# Fitting a minibinder to a phosphopantetheine-binding protein

This site on a phosphopantetheine-binding protein from a Candidatus Rokubacteria bacterium posed a mixed chemical problem: exposed hydrophobic side chains lay among acidic and basic ones. A binder had to cover the former without stranding charges away from water or a partner. Every structure and outcome described here was computed, and none was measured.

Target sequence: MNDVSREVYRIVGETLRVPPGELRPDLPIRAIPNAESIKMLTVILKVEKQFDVEIPDEATFGIETVGQFDELVQMLAAERAAANAR

Starting binder, 85 residues: MSEEELNKEVREIIREAVEEFKKEKDPKFREFAEILLEFLKSGELTYEQYEKIMRIIIEAFRYHRRKGAPKEIVELAEKLEEAFQ

Modelled complex:
């Protein structure tokens, strides 16, 4: 697990109050009891600020699991890092 | 989520946004921060109002990151004022 994924899982777990043993890549976001609208917006805000990225609304429509969300953030963070390294 | 937890979490986020936008030289972002500050002074709001404010704050940070989107931040300030009502 790289540094980006470690932070994504930390933000998700802390914000949505997911026990560490349950926070796995295949965990469906809809199965998380605290994954209500404001909590999900808080996750998005924290991730966008932490990694200096924008998470498009349409991408979130296709996200079903925590691992899929993590993969999306990793991709966006890598694109941002490449753009900044010029 | 209890009203106390929601109020605390969202207000902390608003406070952080105020501090970041107050630093901007563009008066449009500072004006937006002033409206957010008025929200911090207000009492309790509904879940729907907090959700709208959170969405507005997310968009404001996106425009802040893009630099030079002051027209968009004015439109967000109008939406933020609507959420107070």

Below, residues belong to the binder unless labelled as the target's. Binder helices 1 and 3 faced the site. Each design was built on, and compared with, the best one so far, called the working design.

## 1. F61L

With F61L, predicted affinity fell sharply. F61, on helix 3, had rested against target L45, and the leucine variant could not be placed reliably on the target. Leucine is also hydrophobic, so the reach or flat face of the ring probably mattered.

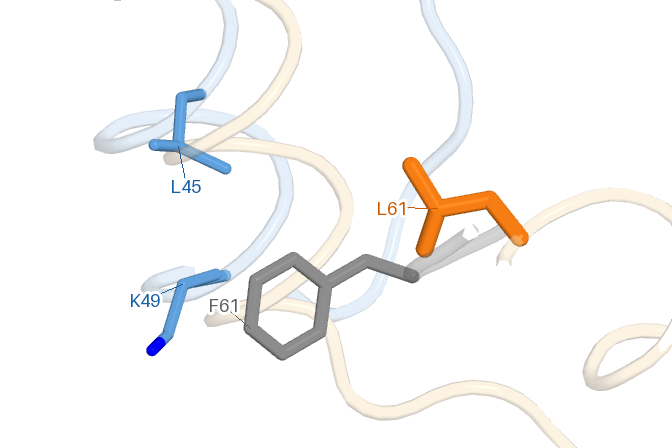
F61L overlaid on the earlier pose near target L45 and K49, with the old side chain gray, the new one orange and target residues blue. The close-ups each come from a single predicted structure, whose polar contacts are dashed; some don't hold up in repeat predictions, and the text doesn't count them.

## 2. H64F+R65N

With H64F+R65N in place, modelled binding was much weaker than for the working design. On helix 3, H64 had made no lasting target contact, whereas R65 had formed a salt bridge with target D52. No dependable binding mode emerged. Losing that charge pair was a plausible cause, although this design could not separate the replacements.

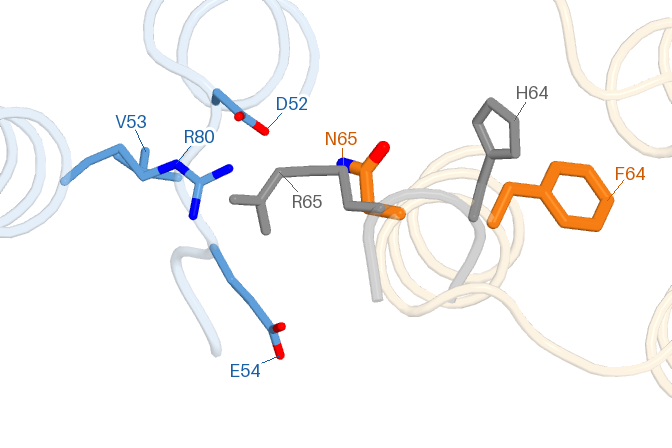
H64F+R65N with target D52, V53, E54 and R80.

## 3. R66F

Expected affinity following R66F decreased greatly. R66, on helix 3, had paired with target E54, and the variant's position on the target was uncertain. A phenyl ring cannot balance a carboxylate, which suggested that this acidic edge needed a positive partner more than bulk.

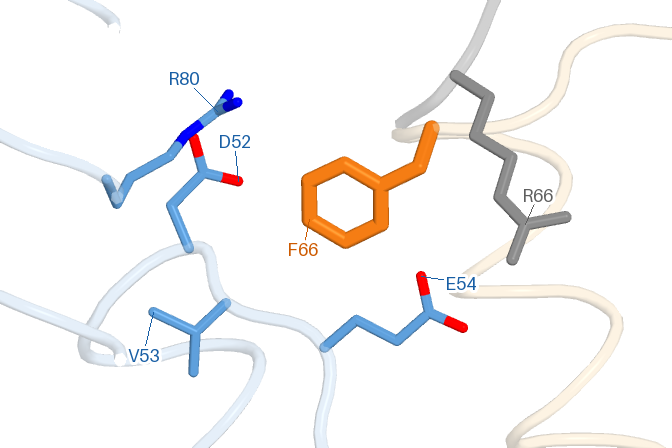
R66F beside target D52, V53, E54 and R80.

## 4. M54L+E81I

M54L+E81I was predicted to lower affinity steeply. M54, on helix 3, had lain against target L41 and T42, while E81, on helix 4, had no regular target partner. The variant gave no trustworthy complex. Branched leucine might have fitted less well than flexible methionine, but either replacement could have been responsible.

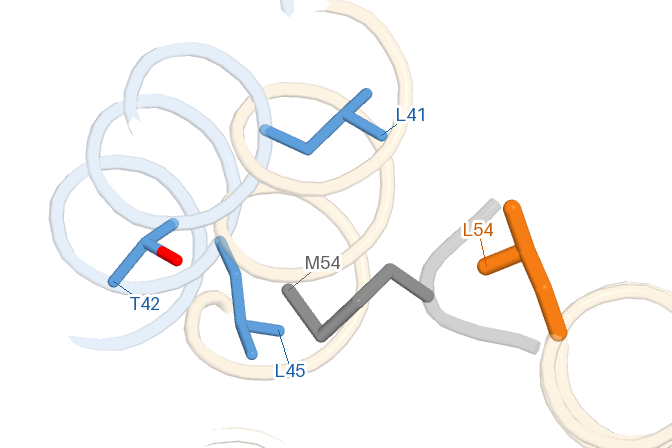
M54L superimposed on the earlier pose, with target L41, T42 and L45.

## 5. E16Y

With E16Y, computed binding was far weaker. E16, on helix 1, had formed a salt bridge with target K49, whereas tyrosine only leaned against that lysine. Elsewhere, E20 gained packing against target K49, M54 reached target I38, and R62 paired with target E54. These additions apparently did not make up for the lost negative charge.

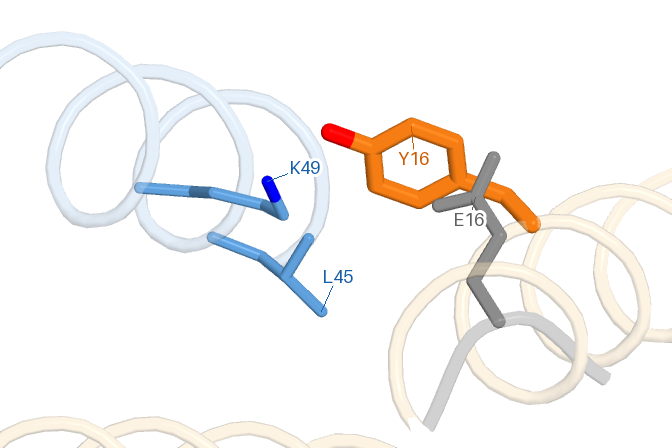
E16Y with target L45 and K49.

## 6. R62K

Predicted affinity after R62K dropped markedly. R62, on helix 3, had formed a salt bridge with target E48, packed against target E54 and hydrogen-bonded to the backbone of target I55. With lysine, no convincing bound arrangement appeared. Since the charge was preserved, the likely requirement was arginine's broad guanidinium group, which can donate hydrogen bonds in several directions.

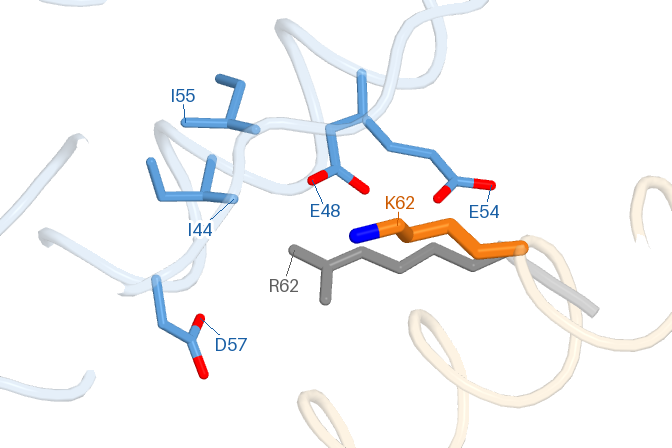
R62K overlaid on the earlier pose, with target E48, E54 and I55 among its neighbours.

## 7. N7A+V74D

With N7A+V74D, affinity was predicted to increase. Neither position, on helices 1 and 4 respectively, touched the target consistently before or after, although L6 gained packing against target K39. Alanine favors helices and might have steadied helix 1, but the contacts did not establish a cause or single out either replacement. Both were carried forward in the new working design.

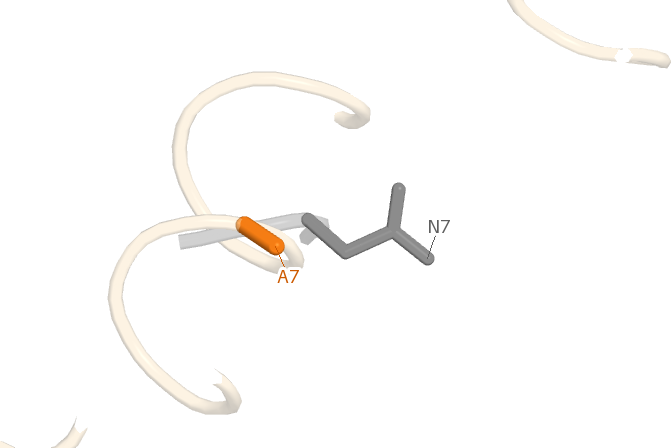
N7A, with no target residue close enough to draw.

## 8. Q85T

With Q85T in place, modelled binding was about the same as for the working design. Neither glutamine nor threonine at the binder's C-terminus held a target contact, so the polar exchange seemingly had little to disturb. It was not kept.

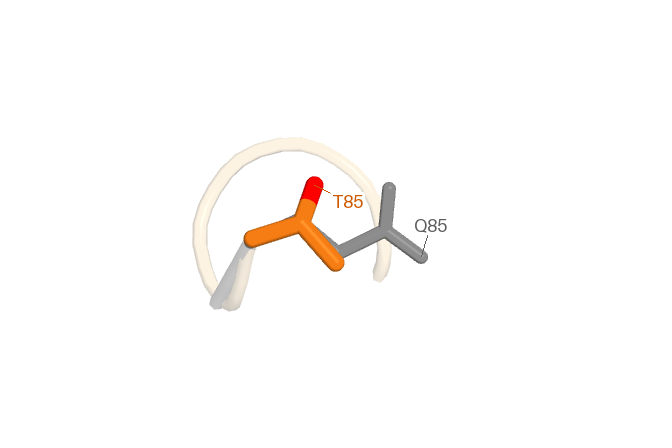
Q85T, with no target residue within drawing range.

## 9. R62K+R66L

Computed affinity following R62K+R66L decreased sharply. The arginines had together engaged target E48, E54 and the I55 backbone, and without them the binder found no reliable placement. R62K had already been damaging alone, so the separate cost of leucine at position 66 remained unknown.

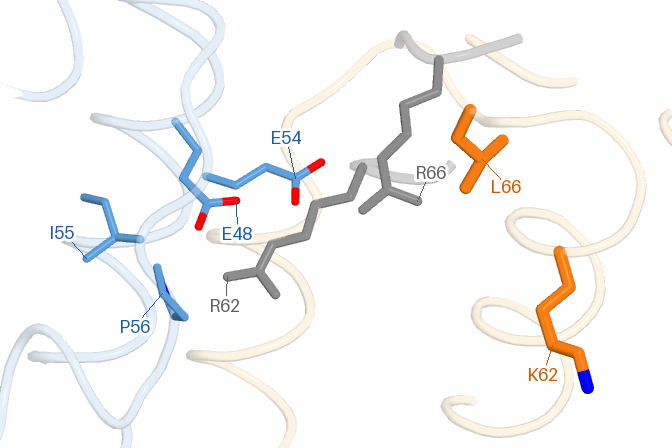
R62K+R66L superimposed on the earlier pose, with target E48, E54, I55 and P56.

## 10. R65N

R65N was expected to reduce affinity greatly. In the working design, R65 had packed against and formed salt bridges with target E48 and D52. Short, neutral asparagine only grazed target D52. Farther away, E5 lost its pairing with target R17, and L6 its packing against target K39. Length and positive charge both seemed useful here, and R65N could have sufficed to explain design 2.

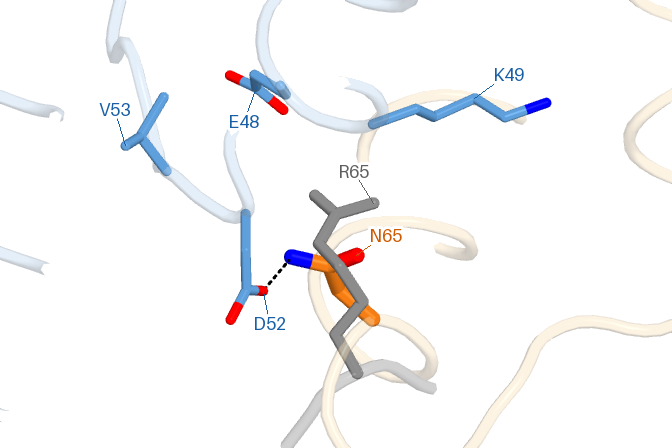
R65N with target E48, K49, D52 and V53.

## 11. I14A

With I14A, predicted binding was stronger than for the working design. Position 14, on helix 1, had no persistent target contact in either form. However, nearby E9 gained packing against target K39 and T42, along with a hydrogen bond to that threonine. The smaller side chain may have let helix 1 settle more favorably on the target. I14A joined N7A+V74D in the working design.

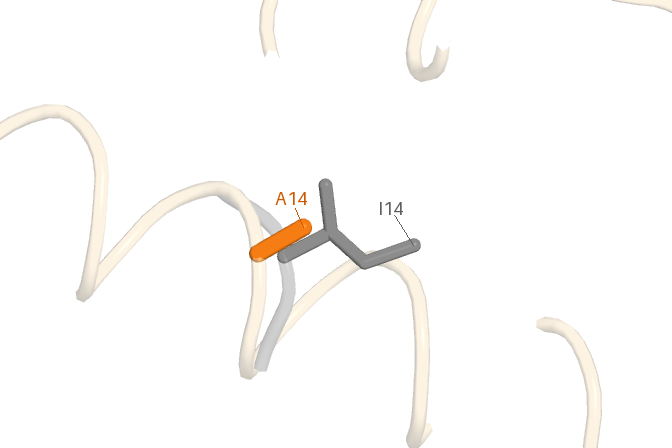
I14A, with no target residue near enough to show.

## 12. E81I

Modelled affinity after E81I fell steeply. Glutamate had made no steady target contact, but isoleucine reached from helix 4 to target L45 and K46. Meanwhile, M1 lost contact with target R17 and K39, and E9 lost its hydrogen bond to target T42. The new hydrophobic contact may have shifted the binder at the expense of its N-terminal end. This result also left the role of M54L in design 4 unresolved.

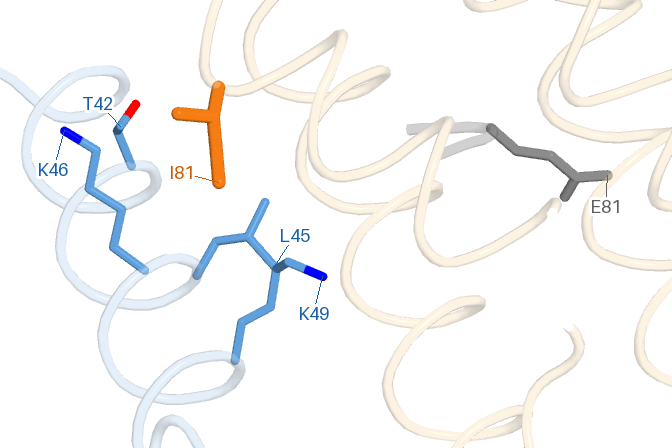
E81I with target T42, L45, K46 and K49, the old binder overlaid on the new pose.

## 13. I58L+F61I

I58L+F61I was predicted to cause a large loss of affinity. On helix 3, L58 still covered target L41 and L45 as I58 had, but I61 scarcely reached target L45, whereas F61 had lain against target L45 and K49. Polar links from E9 to target T42, E20 to target K49 and R65 to target E48 also disappeared. As in design 1, an aliphatic side chain seemed a poor substitute for the ring, although I58L might have contributed.

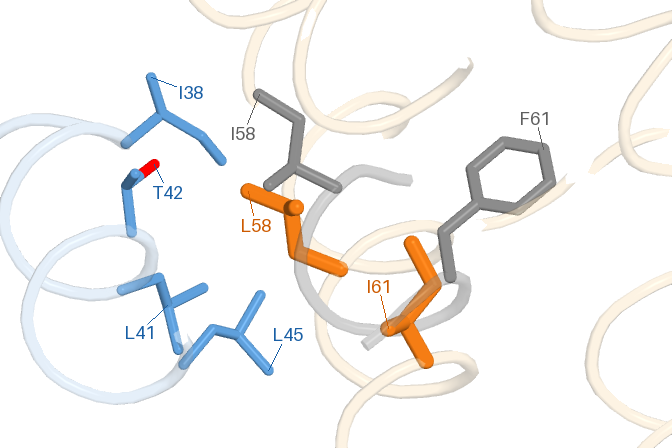
I58L+F61I with target I38, L41, T42 and L45, the old binder superimposed on the new pose.

## 14. Y47Q

With Y47Q in place, computed binding was much weaker. Y47, on helix 3, had packed along target E36, S37 and I38, hydrogen-bonding to the glutamate and to the backbone of the serine and isoleucine. Glutamine held none of these contacts. M1 also parted from target R17, and L6 from target E36. Hydrogen-bonding ability alone was apparently insufficient without a rigid ring to position it.

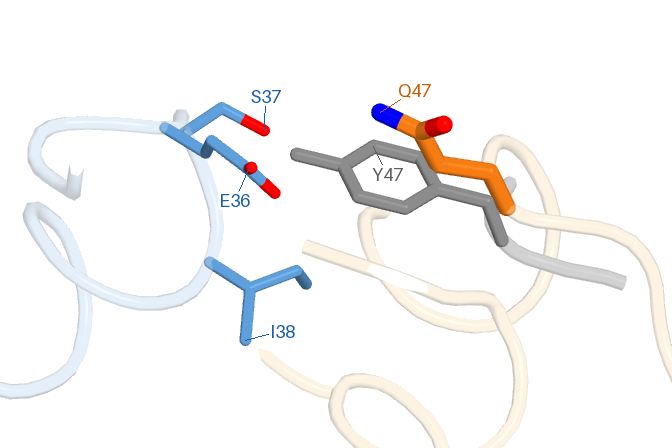
Y47Q with target E36, S37 and I38.

## 15. Y47E

Expected affinity following Y47E decreased greatly. Tyrosine's packing and hydrogen bonds gave way to a negative charge near acidic target E36. M1 lost contact with target R17, and L6 with target E36 and K39. Repulsion probably played a part, but neutral glutamine had also fared badly, making the missing tyrosine the likelier shared cause.

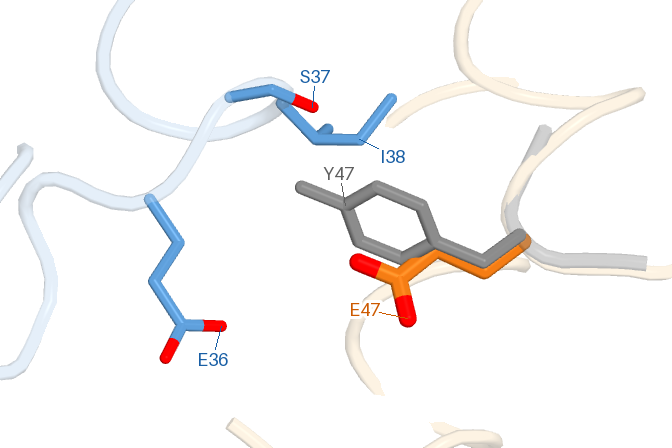
Y47E beside target E36, S37 and I38.

## 16. F39I

F39I was predicted to lower affinity sharply. Neither side chain at this helix 2 position made a sustained target contact, so the interface did not explain the result. The ring may have supported the binder's own fold.

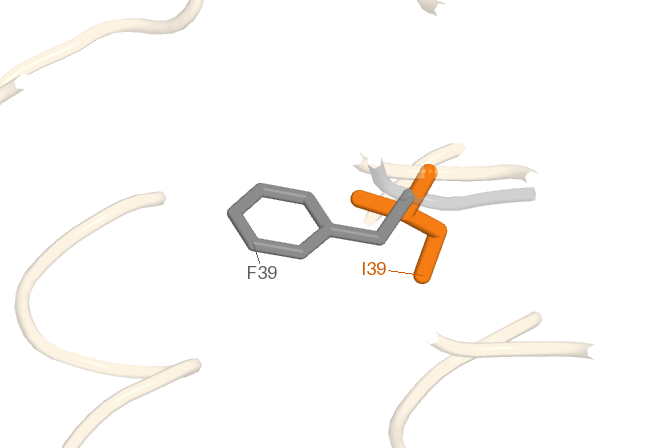
F39I, with no target residue close enough to appear.

## 17. A83V+Q85T

With A83V+Q85T, modelled binding was far weaker than for the working design. Position 83, on helix 4, remained without a steady target partner, while T85 gained a hydrogen bond to target K46 and M54 reached target I38. However, M1 and E5 lost their contacts with target R17, and L6 left target E36. Because Q85T had been neutral in an earlier background, suspicion fell on valine, which suits helices less well than alanine, but A83V was never tried alone.

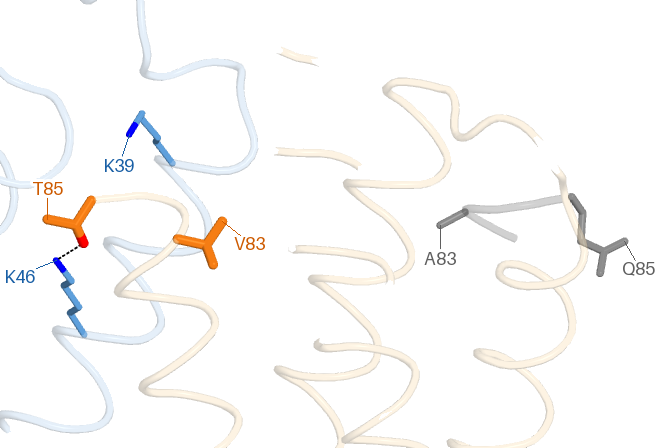
A83V+Q85T with target K39 and K46, the old binder overlaid on the new pose.

## What this target wanted from a binder

The best overall was design 11, carrying N7A+I14A+V74D, and its predicted binding was far better than that of the starting binder.

Final sequence: MSEEELAKEVREIAREAVEEFKKEKDPKFREFAEILLEFLKSGELTYEQYEKIMRIIIEAFRYHRRKGAPKEIDELAEKLEEAFQ

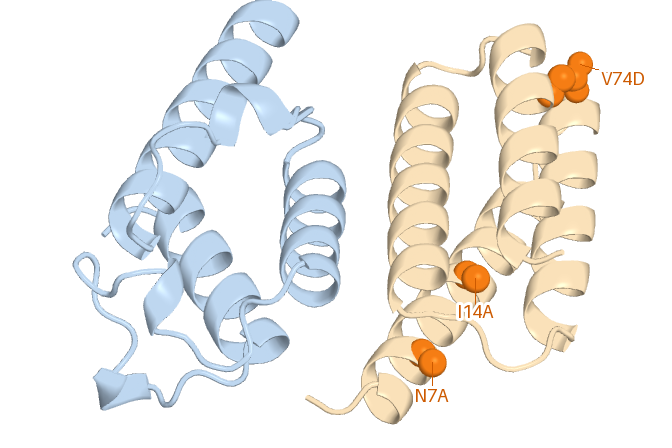
The final complex, with the target pale blue, the binder pale orange and the side chains of N7A+I14A+V74D as orange spheres.

The predictions favored a hydrophobic centre on helix 3, with M54, I58 and aromatic F61 covering the patch around target L41 and L45. At one end they favored tyrosine at position 47, packing and hydrogen-bonding along target E36 to I38. At the other they favored arginines at positions 62, 65 and 66, facing acidic target E48, D52 and E54. On helix 1, E5, E9 and E20 complemented target R17, K39 and K49, and glutamate was preferred to tyrosine at position 16.

The predictions argued against shortening or neutralizing those arginines, removing the rings at positions 39, 47 and 61, or placing isoleucine at position 81. New contacts were no guarantee of improvement when established ones were lost. The predicted gains came from replacements outside the contact surface that left the interface side chains in place.